The target was a YecA family protein from Metallibacterium.

Target sequence: MTTAPDHPALSQALNAARAPVSASELHGSITALASALAPEQAMRELDAQLEDVAGSAADALRDLARACMRDTQRALGDPDLSYVPLLPEGEAPLPDQAVALVDFCRGFLEGLGLAGVGAGQRLPAEVDEVLRAFAELGAGPVMLDDDAGDLEALTELIEFVRVGVMLVHAELGVDVDRAST

Starting binder sequence: MSLVDFPMRILEDFVELLRRGLARTRKELEGADEGDPTVRHIRKLMEVAEEAIAQFERWIELVKKKKAQ

The predicted pose of the binder on its target:
Amino acid sequence: MTTAPDHPALSQALNAARAPVSASELHGSITALASALAPEQAMRELDAQLEDVAGSAADALRDLARACMRDTQRALGDPDLSYVPLLPEGEAPLPDQAVALVDFCRGFLEGLGLAGVGAGQRLPAEVDEVLRAFAELGAGPVMLDDDAGDLEALTELIEFVRVGVMLVHAELGVDVDRAST
Amino acid sequence: MSLVDFPMRILEDFVELLRRGLARTRKELEGADEGDPTVRHIRKLMEVAEEAIAQFERWIELVKKKKAQ
């Protein structure tokens, strides 16, 4: 069984397959599918998203993307809440981390669209508010001026995105118990 | 606009959103089976939301203090 990739490994697989999506953008889409769909359905949708990528480099990418999906599903359900967006290492330049966060937000919104979220149905107000904020972030660009204030603000935005994802996941999955009354 | 100024509005709104979500979830969990893994997961998420509110409010206060100078 293929182990879940880190950001460099997924980036390398995407480059080798000539896929026009960054690792953080793909992880955003995977996270959205995992949040909105049952596990098997989320995996089928991921497979459909990657079906047009050809060649042996494409097989390696599909294996890593499936491993990333499995780990994302595990982390979203983890009692210790180990989910984090897949971003460049904390030692990476601040602009690279900021771009990756923007990419993640864009991918998350695209993935929710693929899952059918918001297509002709009303979203809970809390989900709608989070998604509007993600859309603002995903529109970029984020201006940085290379001081300690930027690092702290980026840290807060990363946590906002992490908690926002977990809120969306919880809201999209919470209604099951009401079906028995 | 700098990265510091842009997120403050978003985080202020998000703190209010988290407070509303926590209140609703507490009500939804009334009478829930404490042994149910889904219920335990949701309660842990509530703890993360409470911690996030505290973190965000501390940062928002620092930004407001700087802007008042």

All structures and outcomes described here were predicted by a model, and none was measured experimentally.

The V48->L mutant was predicted to be a severely compromised binder relative to the reference (the best design so far, initially the starting sequence). V48, in the binder's second helix, rested against target L81, whereas the mutant could not be placed reliably on the target. Leucine is also hydrophobic but reaches farther, so space here may have been limited.

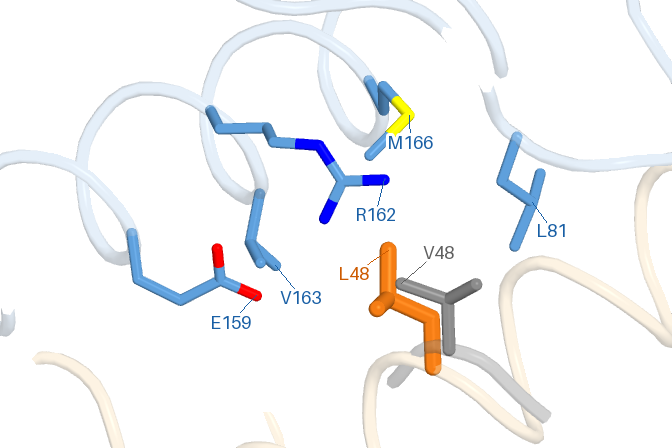
V48->L near target L81, V163 and M166, with the old side chain in gray, the new one in orange and target residues in blue. The close-ups each come from a single predicted structure, whose polar contacts are dashed; the text counts only contacts that most of the models share.

For F14->N, predicted binding deteriorated sharply. F14, in the binder's first helix, lay against target V130, F160, V163 and G164. Asparagine yielded no dependable model of the complex, probably because a small polar amide could not cover this nonpolar patch.

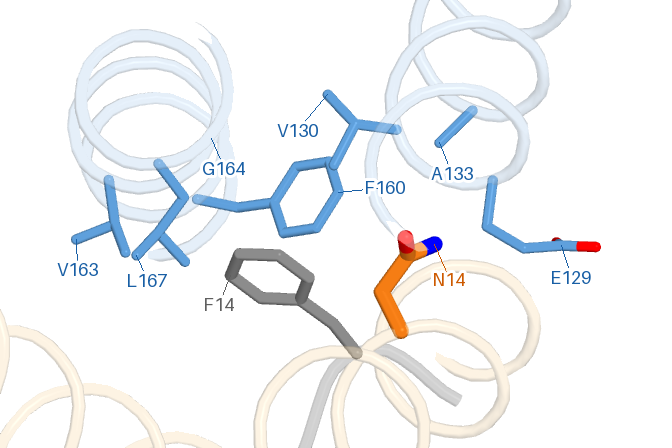
F14->N with target V130, F160, V163 and G164.

The modelled interaction of the H41->K mutant lost much of its strength against the reference. Binder H41, in the second helix, sat against target G77, while lysine only grazed target L76, G77 and H169. A compact ring may have fitted this stretch of backbone better than a flexible, charged chain.

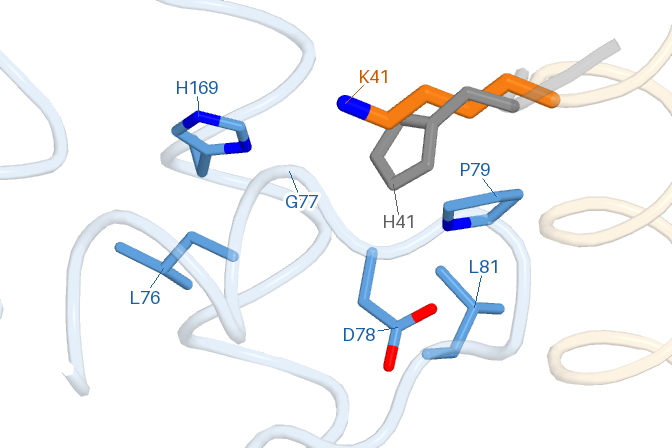
H41->K with target L76, G77 and H169.

According to the prediction, R20->N made binding far weaker. R20, in the binder's first helix, formed a salt bridge with target E129, and the mutant's position on the target was uncertain. Asparagine, being shorter and neutral, could not have supplied the same charge pairing.

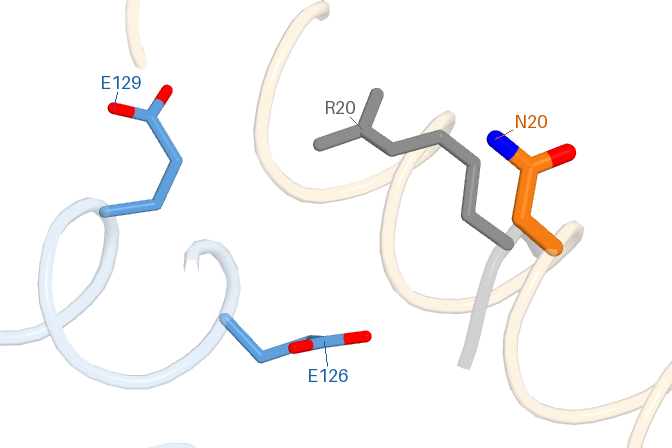
R20->N with target E126 and E129.

With R9->I, predicted binding suffered. Binder R9, in the first helix, formed a salt bridge with target E136, whereas isoleucine made no consistent contact. Elsewhere, binder P7 gained contact with target A153 and binder R24 paired with target E126, while binder Q55 lost its packing against target E156. The gains apparently did not offset the losses.

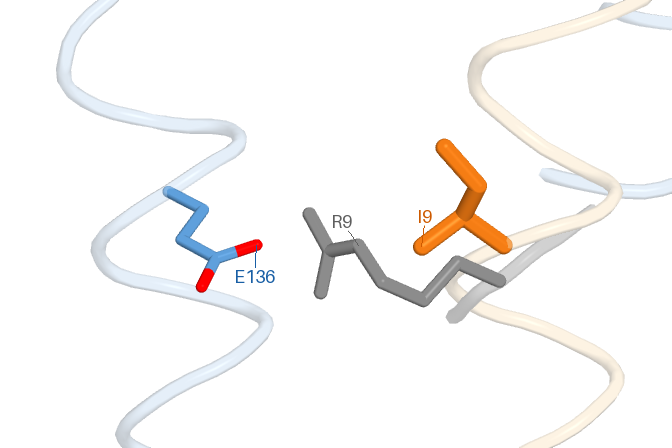
R9->I with target E136.

The V48->K mutant behaved in the model as a much poorer binder. Valine's contact with target L81 gave way to a complex with no well-defined arrangement. Lysine brought charge to a nonpolar contact, but since leucine also fared badly, excess length or loss of valine's branched shape was the likelier shared cause.

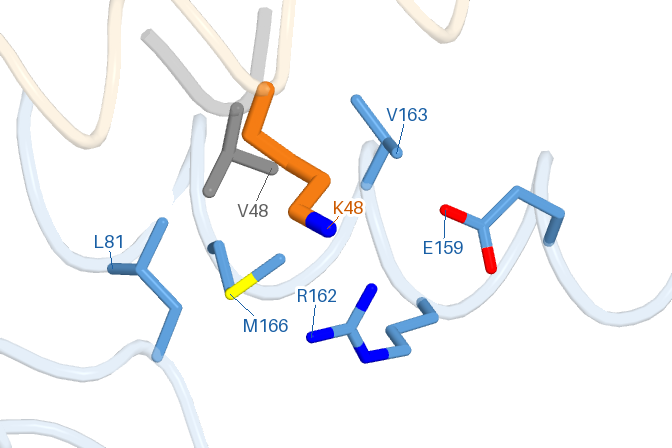
V48->K with target L81, E159, R162 and M166.

For Q55->Y, computed binding deteriorated greatly. Q55, in the binder's second helix, lay against target E156 and hydrogen-bonded to it. No trustworthy bound structure emerged with tyrosine, whose bulky ring may not have fitted where the amide did.

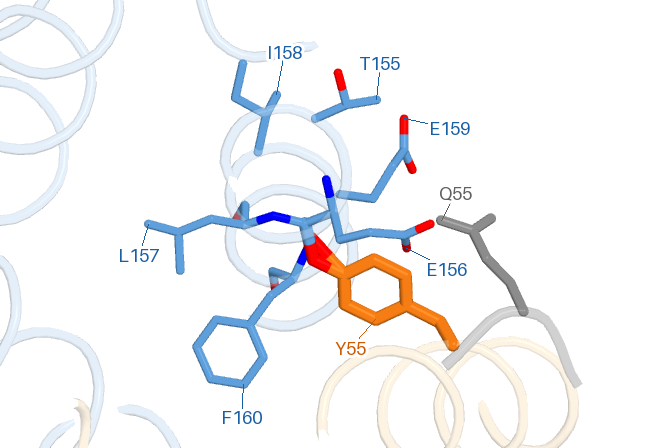
Q55->Y with target E156, E159 and F160.

The predicted interaction of the Q55->R mutant fell far below the strength of the reference. In place of glutamine's hydrogen bond to target E156, arginine packed against target E156 and E159 and formed salt bridges with both. These seemingly favorable contacts did not explain the result, although the tyrosine and arginine mutants together suggested poor tolerance of larger side chains.

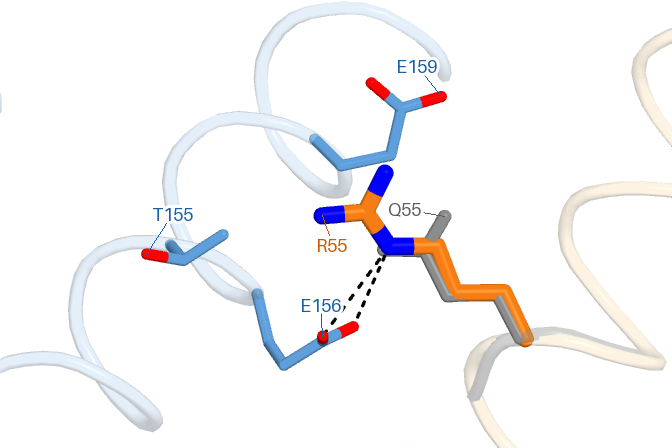
Q55->R with target T155, E156 and E159.

In the model, E28->W made binding much weaker. E28, in the binder's first helix, had no persistent contact with the target, and the mutant could not be positioned with confidence. The contacts therefore offered no explanation, though exchanging a charged residue for a large aromatic one might have disturbed the binder itself.

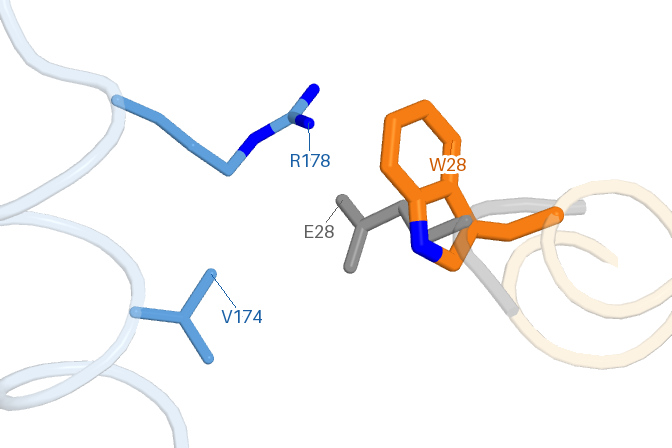
E28->W with target V174 and R178.

With K44->L, predicted binding suffered heavily. Binder K44, in the second helix, leaned on target L81, presumably through the hydrocarbon part of its side chain. Leucine left the binding geometry unresolved, suggesting that hydrophobicity could not substitute for lysine's reach or charge.

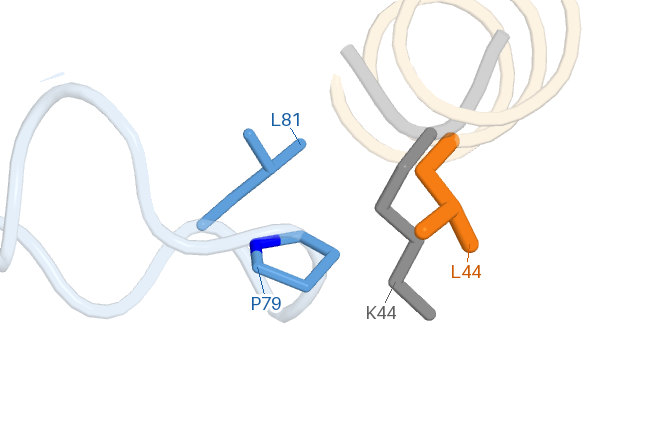
K44->L with target P79 and L81.

The I10->A mutant was modelled as a badly impaired binder. I10, in the binder's first helix, packed against target A133 and F160, while the mutant had no reliable placement. Trimming the side chain to a methyl group probably left a gap in the hydrophobic interface.

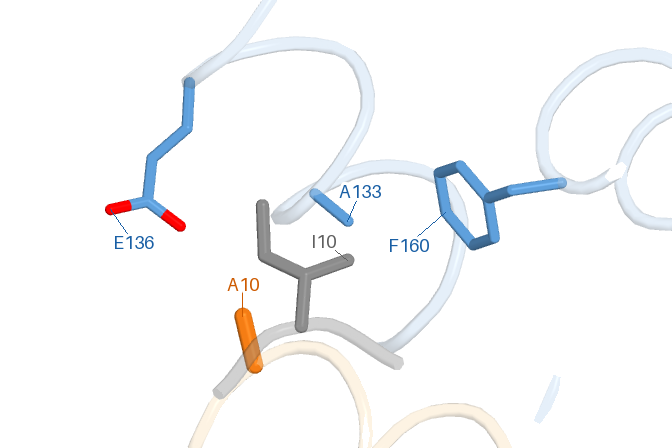
I10->A, laid onto the reference's pose, with target A133, E136 and F160.

For R9->K, expected binding deteriorated steeply. Lysine retained the positive charge that had paired with target E136, yet gave no convincing complex. Both replacements at this position pointed to a preference for arginine's longer reach or guanidinium group, but the contacts did not explain why lysine cost more than isoleucine.

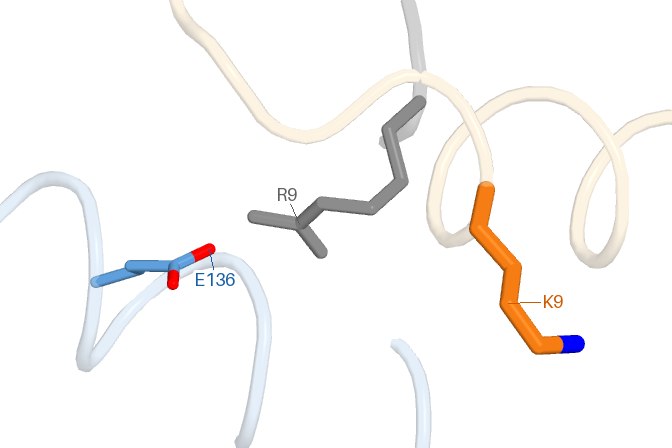
R9->K with target E136.

The modelled interaction of the F6->Y mutant gained strength over the reference. F6, in the binder's first helix, touched target E136 and L137, whereas tyrosine kept only E136. Binder I10 picked up target L137, binder R24 added a salt bridge to target E126, and binder L3 lost target V142. The hydroxyl may have suited the polar surroundings of E136, or the benefit may have come from these wider adjustments. This mutant became the reference.

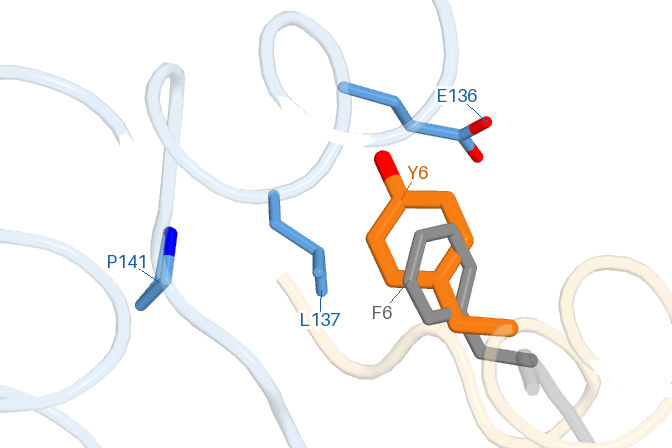
F6->Y with target E136, L137 and P141.

Added to F6->Y, the G21->W replacement was predicted to make binding stronger. G21, in the binder's first helix, had made no lasting contact. Tryptophan lay against target E126 and L167 and hydrogen-bonded to target E171. Its indole probably filled unused space, offering both a broad nonpolar face and a hydrogen-bond donor. Both replacements were carried forward in the reference.

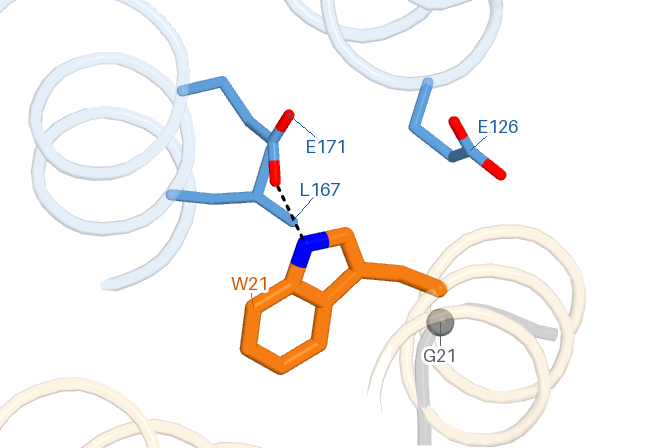
G21->W with target E126, L167 and E171.

With P7->T, predicted binding improved over that reference. Threonine, in the binder's first helix, contacted target A153 and L157, just as proline had. Nearby, binder L3 gained target V142 and A153 and binder V4 reached target G149, while binder F56 lost a contact with target E156. Proline lacks the backbone NH needed for helical hydrogen bonding, so its removal may have let the start of the helix settle against the target. The replacement was kept.

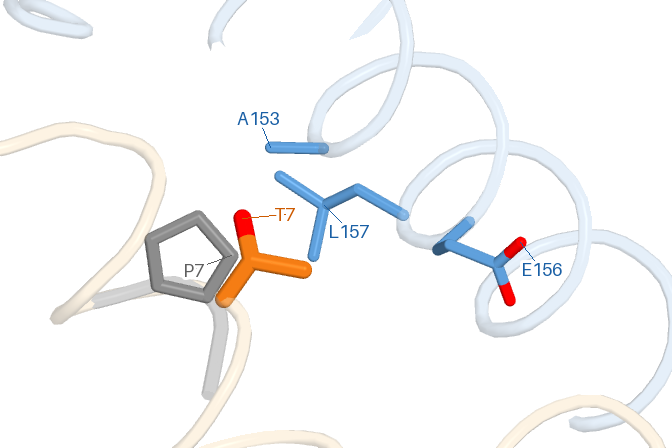
P7->T with target A153, E156 and L157.

The best design overall was F6->Y + G21->W + P7->T. Its interface was modelled with confidence, and it was predicted to bind far better than the starting design.

Final binder sequence: MSLVDYTMRILEDFVELLRRWLARTRKELEGADEGDPTVRHIRKLMEVAEEAIAQFERWIELVKKKKAQ

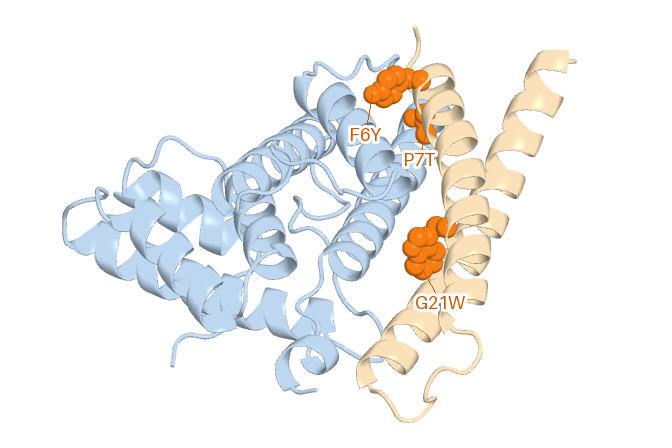
The final complex, with the target in pale blue, the binder in pale orange and the side chains that differ from the start as orange spheres.

Taken together, the predictions favored a binder with substantial hydrophobic side chains at the center of its first helix: I10 against target L157 and F160, and F14 across target V130, F160, V163 and G164. Farther along, they favored partners for the target's acidic residues, with binder R20 paired to target E129 and binder W21 covering target E126 and L167 while hydrogen-bonding to E171. Near the start of that helix, they preferred threonine to proline at position 7, tyrosine to phenylalanine at position 6, and arginine at position 9, although neither Y6 nor R9 kept a steady target contact in the final model.

On the binder's second helix, the predictions favored H41 against target L76 and G77, long K44 and compact V48 against target L81, and the amide of Q55 at target E156. Binder L3, V4, L11, L17, R24, L45, F56 and W59 completed the interface but were not varied. The changes to avoid, by these predictions, were shrinking the central hydrophobic residues, enlarging positions 48 or 55, placing tryptophan at position 28, and exchanging binder R9, R20, H41 or K44 for the alternatives tried, even where the charge was preserved.